# Designing a minibinder for a Bacteroidota serine aminopeptidase S33 domain-containing protein

Target sequence: MGGGLAILKAAEDDRIKKVVSWAAISECKTPWGSWDAEKMEAWKQSGVAYTTNSRTNQNMPLRYQLYLNYEQNLQRLDIKNSIKKLNIPILLCHGTLDGSVTVDKARDLKEWQPNAKLFLVESDHVFGRKHPWLESNLPAPMQAVVDKSLEFLNG

Starting binder sequence: DFYSFFGGPVYKSENEEVFRNSKAGIEADLYYDRADIYIYKKLTKKDLEIIADYVQDRFDFVSLFPLPEDNN

The two are predicted to dock like this:
Amino acid sequence: MGGGLAILKAAEDDRIKKVVSWAAISECKTPWGSWDAEKMEAWKQSGVAYTTNSRTNQNMPLRYQLYLNYEQNLQRLDIKNSIKKLNIPILLCHGTLDGSVTVDKARDLKEWQPNAKLFLVESDHVFGRKHPWLESNLPAPMQAVVDKSLEFLNG
Amino acid sequence: DFYSFFGGPVYKSENEEVFRNSKAGIEADLYYDRADIYIYKKLTKKDLEIIADYVQDRFDFVSLFPLPEDNN
């Protein structure tokens, strides 16, 4: 759970003069956002709780210090406020068929900062990059994102 | 490929790897779920394609940040 969403980082670092984000999120989600008070208290007392990685079905430990760090940085994790106050060029690239981060997240960001540019491609979350990748060139959606990003960064 | 372009990490921990190619003006800061790409010289299509080829199916989130060239 590091800081590290492009919007949050740009809001904290005035050296950053443009931002390109691939598959941006509009809010920080935490595993503990749905836990009840009993589980939260048990977490505090034991120092560790577990969440299941849905992709692998493995239990993953979460140290309580992670929660404390999140609480200390809550204002910095407000992506909505951060993007509203940014005055730099922003390019948001997103796949319209993204099942991991729905395209509505990119549309939220555009609504909050109308000066941001939204580039949509018909693609999943990884812009067609199938693993393992057996070809020498990028998938067409990924190539389109690369080309748009290069134009934006060098323009 | 990515490792040929960067020549290995300049920093590595359990949760983070940092790569730097000073000639190309690119630093890649890789975490378990995201890649932050800092660019402080003019970016070429070839270099961005090398980076994209590696990061897009390994990280959920990719961000590109141009920085001023005169940071030294």

All structures and binding effects described here are computed, not measured.

## p.Leu64Arg

Does p.Leu64Arg improve predicted binding to the target? No, it makes it far worse than for the parent, the best design so far. The binder's Leu64 lies in a strand, hydrogen-bonding backbone to backbone with target Val20 and resting against Val20, Trp22 and Leu153. Arginine loses all of this, and the binder adopts a different pose, with Arg64 against target His131. A charged side chain is probably ill suited to so hydrophobic a patch.

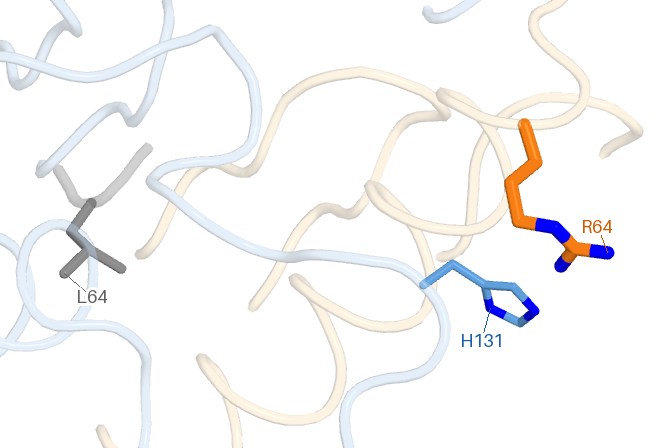
The p.Leu64Arg site near target His131, with the parent overlaid on the new pose, the old side chain gray, the new one orange and target residues blue. Each close-up shows one of several predicted models, with close polar atoms joined by dashes; the text counts only contacts that most of the models share.

## p.Leu67Asp

Is it true that p.Leu67Asp would impair recognition of the target? True, recognition is predicted to suffer. Further along the same binder strand, Leu67 leans on target Arg15 and Ile16, whereas aspartate finds no lasting partner. A nearby arginine might seem to invite an acid, but nonpolar contact appears to be worth more here.

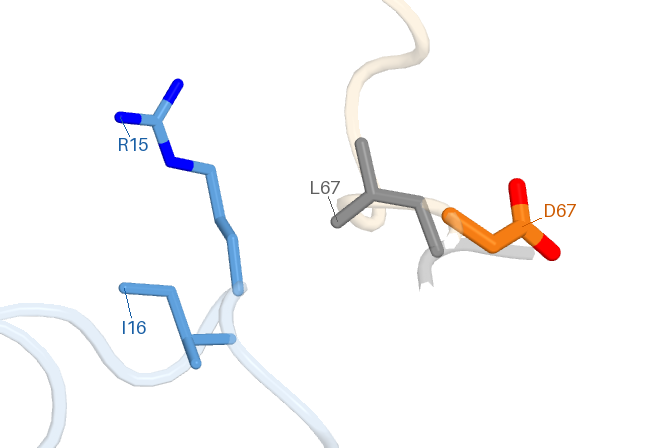
The p.Leu67Asp site with target Arg15 and Ile16.

## p.Leu64Val

Is p.Leu64Val likely to make the binder stickier? No, it is predicted to be much less sticky. Valine keeps the backbone pairing with target Val20 and still touches Leu153, but no longer packs against Val20 or Trp22. The binder's Phe65 also loses target Val19. Together with the arginine mutant, this suggests that position 64 needs both hydrophobicity and leucine's reach.

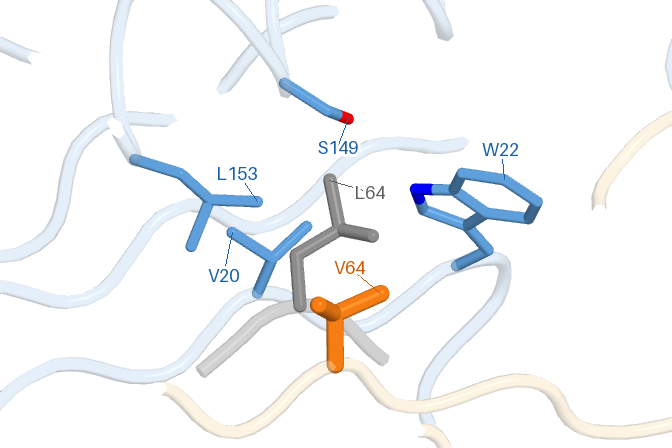
The p.Leu64Val site with target Val20, Trp22, Ser149 and Leu153.

## p.Asp1Ser

If you don't mind my asking, does p.Asp1Ser reduce the binder's hold on the target? Yes, the modelled hold is reduced. Neither residue at the binder's first position makes steady contact with the target. Elsewhere, binder Leu43 and Asp53 lose their packing with target Leu150 and Leu138, respectively, while binder Leu48 gains target Ser149. The local contacts do not explain the result.

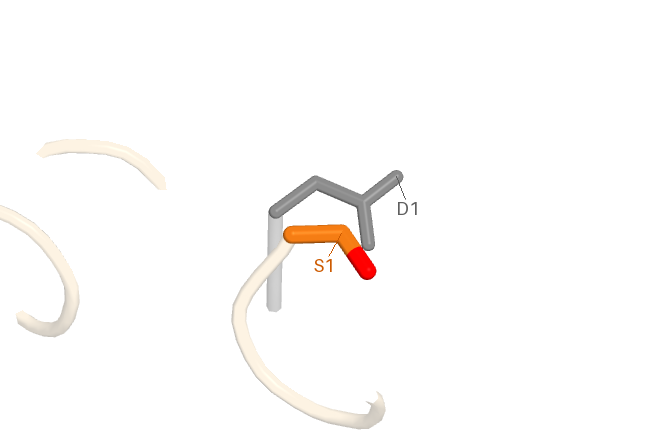
The p.Asp1Ser site, with the parent overlaid on the new pose and no target residue close enough to draw.

## p.Leu48His

Which direction does predicted binding move with p.Leu48His? Steeply downward. Leu48, on the binder's interface helix, nestles against target Val146 and Leu150. With histidine, the complex cannot be modelled with confidence, so its new contacts are unknown. A polar ring is plausibly a poor match for these aliphatic side chains.

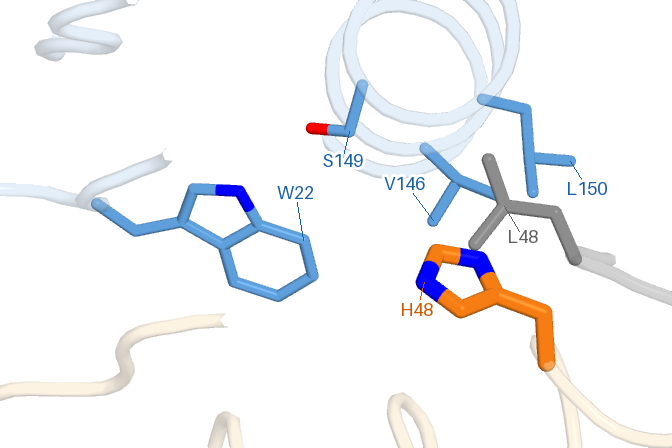
The p.Leu48His site with target Trp22, Val146, Ser149 and Leu150.

## p.Ala52Leu

Does p.Ala52Leu improve predicted binding? No, it makes binding far worse. One turn along the binder helix, Ala52 sits against target Trp22. Leucine keeps that contact and adds Met142 and Val146, while binder Leu48 gains target Trp22 and Ser149. However, binder Leu43 and Lys45 both lose target Leu150, and binder Glu49 loses its hydrogen bond to target Gln143. The extra bulk seems to unsettle the helix.

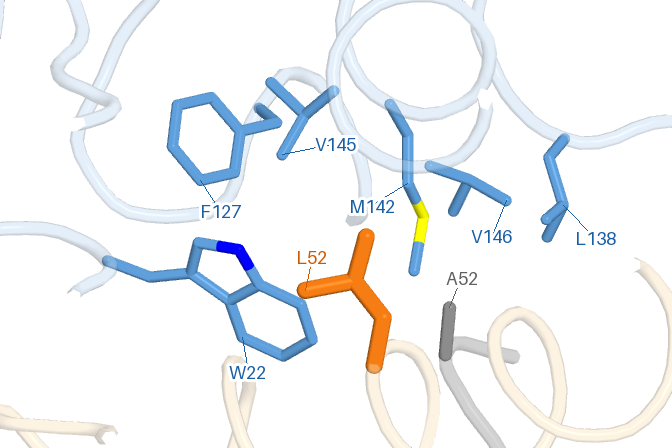
The p.Ala52Leu site with target residues including Trp22, Met142 and Val146.

## p.Lys42Glu

True or false: p.Lys42Glu would impair recognition of the target? False; predicted recognition stays about the same. Lys42, in a binder loop, lies against target Asn154, which glutamate only grazes. Reversing the charge has little effect, suggesting that this side chain contributes little. The parent keeps its lysine.

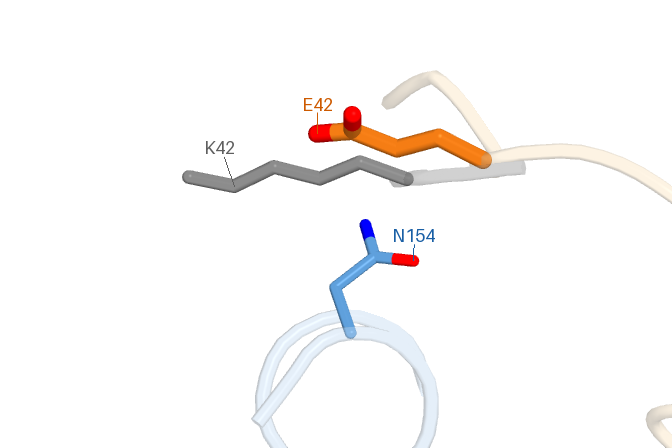
The p.Lys42Glu site with target Asn154.

## p.Arg34Glu

Is p.Arg34Glu likely to make the binder stickier? No, stickiness is expected to be largely unchanged. Arg34, on a binder strand, just brushes target Gly2. Glutamate instead settles against target Leu5, and binder Tyr32 picks up target Thr51. These new contacts bring no clear advantage, and the replacement is not kept.

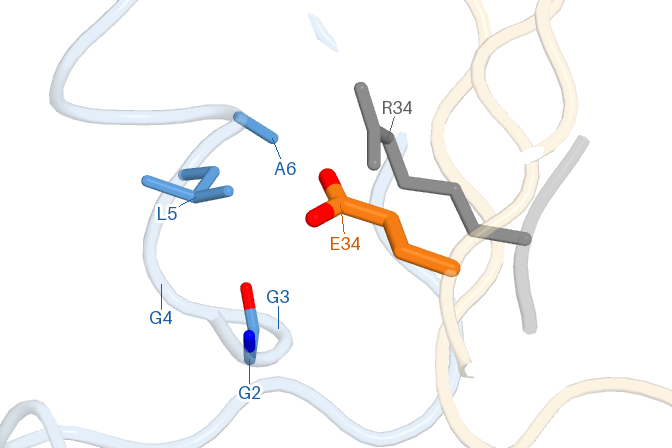
The p.Arg34Glu site with target Gly2, Gly3, Gly4, Leu5 and Ala6.

## p.Gln56Ser

May I ask whether p.Gln56Ser loosens the binder's hold? No, the predicted hold becomes firmer, and this mutant becomes the parent. In the binder helix, Gln56 touches target Trp22, Val126, Phe127, Arg129 and Met142, and hydrogen-bonds to the backbone of His125. Serine stays against Arg129 and bonds to the backbone of Val126 instead, while binder Ala52 gains target Met142. Although it touches less, the smaller polar residue may let the helix seat more comfortably.

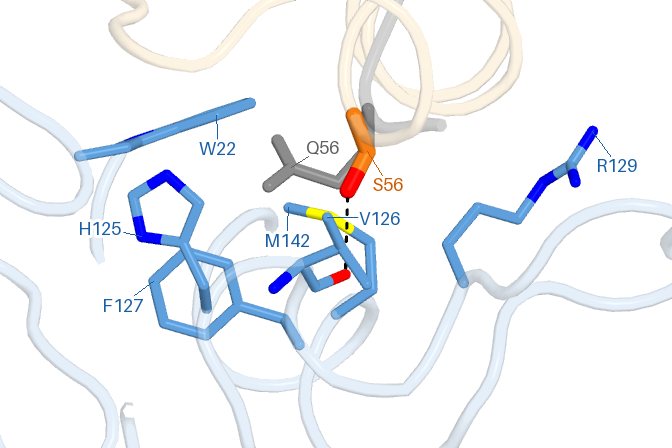
The p.Gln56Ser site with target Trp22, His125, Val126, Phe127, Arg129 and Met142.

## p.Asp57Lys

Which way does predicted binding move with p.Asp57Lys? Downward. Asp57, in the loop after the binder helix, forms a salt bridge with target Arg129 and a hydrogen bond with His131. Lysine still touches Arg129 but loses both interactions and brings positive charges together. Binder Ser56 also loses its bond to target Val126. Trading attraction for repulsion is the likely cause.

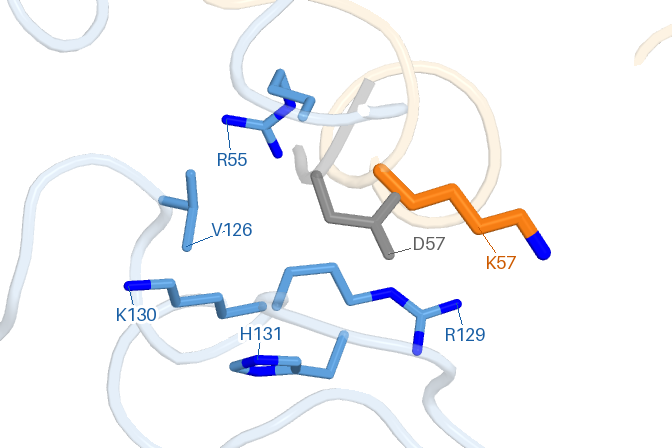
The p.Asp57Lys site with target residues including Arg129 and His131.

## p.Glu16Leu

Does p.Glu16Leu improve predicted binding? No, it is roughly neutral, and the parent stands. Neither residue at this binder strand position has a lasting target contact. Elsewhere, binder Ser56 gains target Met142, and binder Tyr32 loses a backbone hydrogen bond to target Asn53. Added hydrophobicity apparently offers little without a surface to meet.

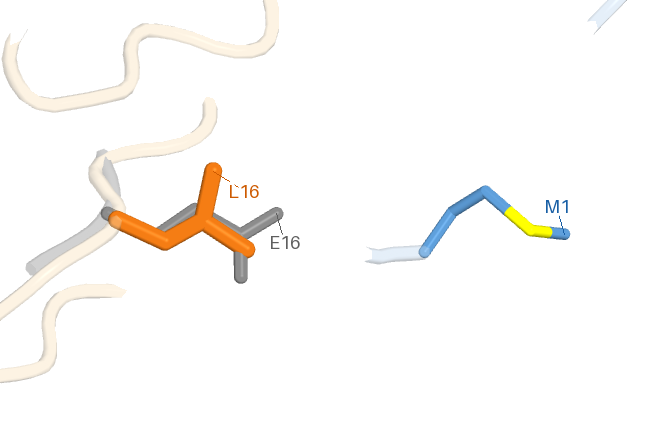
The p.Glu16Leu site with target Met1.

## p.Ile39Ala

Would it be true to say that p.Ile39Ala impairs recognition? Yes, predicted recognition is severely impaired. Ile39, on a binder strand, only skims target Leu153, and alanine makes no steady contact. Despite some gains along the binder helix, binder Leu43 loses both its packing with target Leu150 and its backbone hydrogen bond to Asn154. Isoleucine may support the binder's own fold, holding that loop in position.

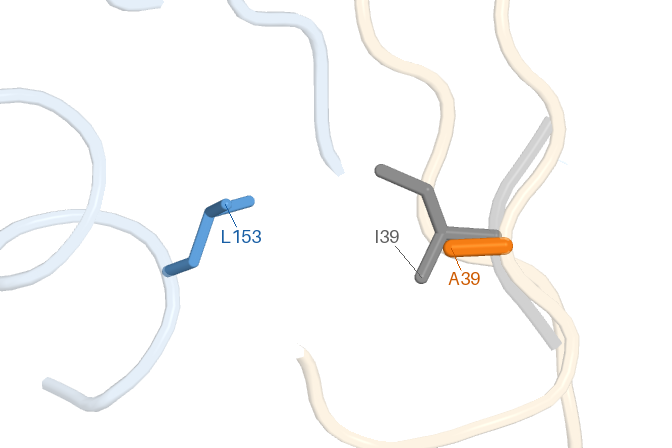
The p.Ile39Ala site with target Leu153.

## p.Ser63Ala

Is p.Ser63Ala likely to make the binder stickier? No, the prediction is essentially unchanged, so serine stays. Ser63, in the binder strand that pairs with the target, rests on target Ala6. Alanine makes only glancing contact with Ala6, Val20 and Ser21. The hydroxyl appears dispensable.

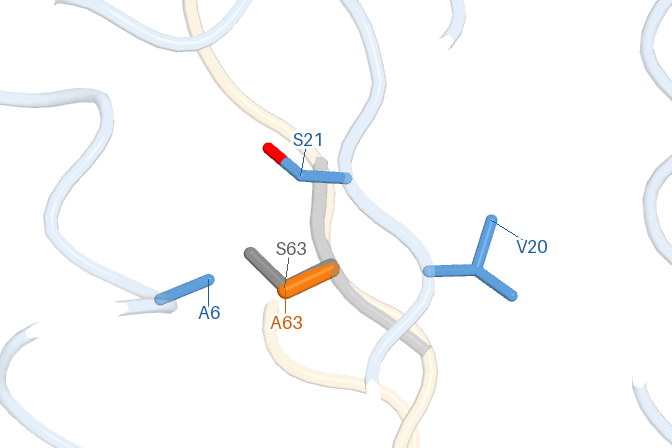
The p.Ser63Ala site with target Ala6, Val20 and Ser21.

## p.Ala52Gln

I hope you don't mind my asking, but does p.Ala52Gln reduce the binder's hold? Yes, the computed hold is greatly reduced. In the current parent, Ala52 touches target Trp22 and Met142, and glutamine adds Val146. Yet binder Glu49 again loses its hydrogen bond to target Gln143, and binder Asp53 loses its backbone bond to target Arg129. Since nonpolar leucine and polar glutamine both fare badly, size is probably the shared problem.

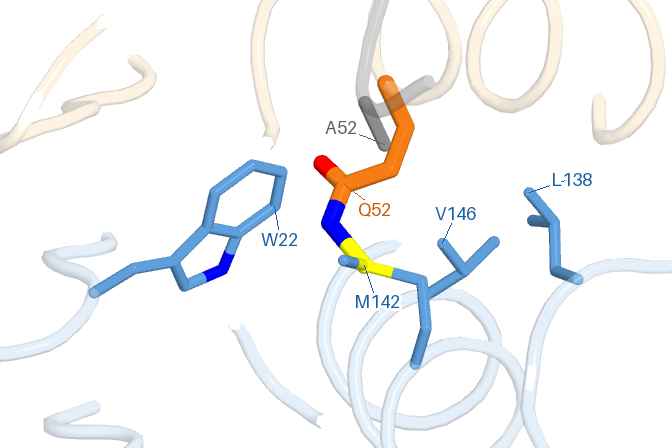
The p.Ala52Gln site with target Trp22, Leu138, Met142 and Val146.

## p.Pro66Leu

Which direction does predicted binding take with p.Pro66Leu? Upward, and this mutant becomes the parent. Pro66, in the binder's pairing strand, touches target Lys18 and Leu153 but has no backbone NH to donate. Leucine gives up Leu153, stays against Lys18 and forms backbone hydrogen bonds with Lys17 and Lys18. Binder Pro68 gains target Lys17 too. The longer strand pairing likely outweighs the lost hydrogen bonds from binder Tyr32 to target Asn53 and from binder Ser56 to target Val126.

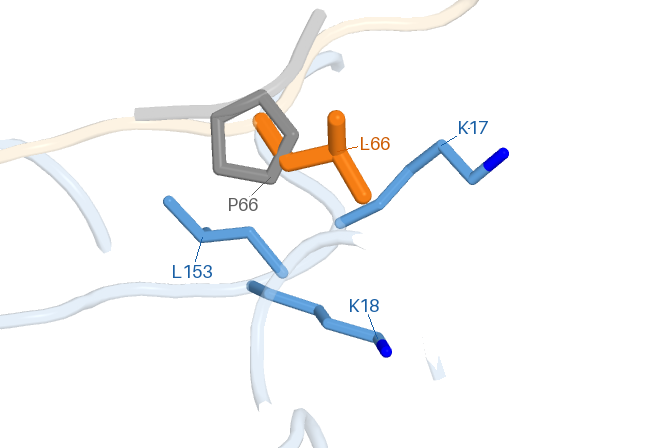
The p.Pro66Leu site with target Lys17, Lys18 and Leu153.

## p.Lys42Pro

Does p.Lys42Pro improve predicted binding? No, it is about neutral and is not carried forward. In this parent, binder Lys42 only grazes target Asn154, and proline does the same. As with glutamate, the loop seems tolerant of a very different side chain.

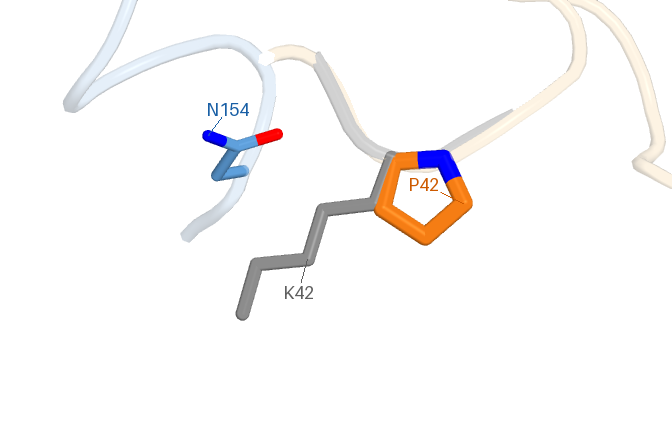
The p.Lys42Pro site near target Asn154, with the parent overlaid on the new pose.

## The resulting design

The best design is p.Gln56Ser + p.Pro66Leu. It is predicted to bind far better than the starting binder, with a confidently modelled interface.

Final binder sequence: DFYSFFGGPVYKSENEEVFRNSKAGIEADLYYDRADIYIYKKLTKKDLEIIADYVSDRFDFVSLFLLPEDNN

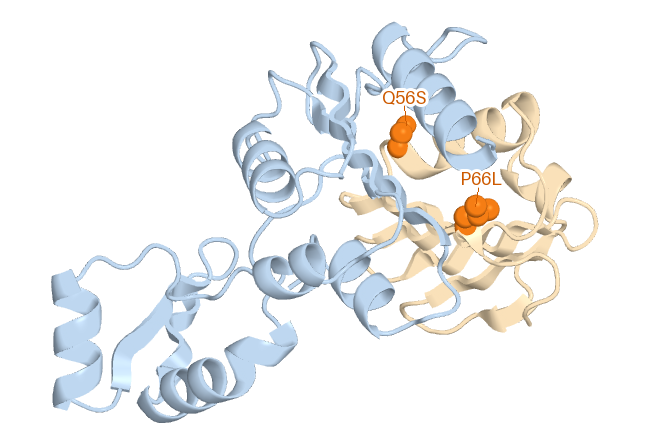
The whole final complex, with the target pale blue, the binder pale orange and the side chains changed by p.Gln56Ser + p.Pro66Leu as orange spheres.

## What this target wants from a binder

The predictions favor a strand that pairs with the target's backbone, through binder positions 62, 64 and 66 opposite target Trp22, Val20 and Lys17–Lys18. Position 66 does better with leucine than proline, probably because of its backbone NH. Leu64 suits the hydrophobic patch at target Val20, Trp22 and Leu153, and Leu67 suits target Arg15 and Ile16. Binder Phe65 adds nonpolar contact, though it was never replaced.

Along the binder helix, they favor leucine at 48 against target Val146 and Leu150, alanine at 52 against Trp22, and a small serine at 56. Just beyond it, an acidic residue at 57 complements target Arg129. Binder Ile39 and Asp1 are worth keeping despite little or no direct contact, while positions 16, 34, 42 and 63 tolerate the replacements tried.

The changes predicted to hurt are bulk at binder position 52, a shorter or charged residue at 64, polar residues at 48 or 67, and a positive charge at 57. More contacts at a single position do not by themselves mean better predicted binding.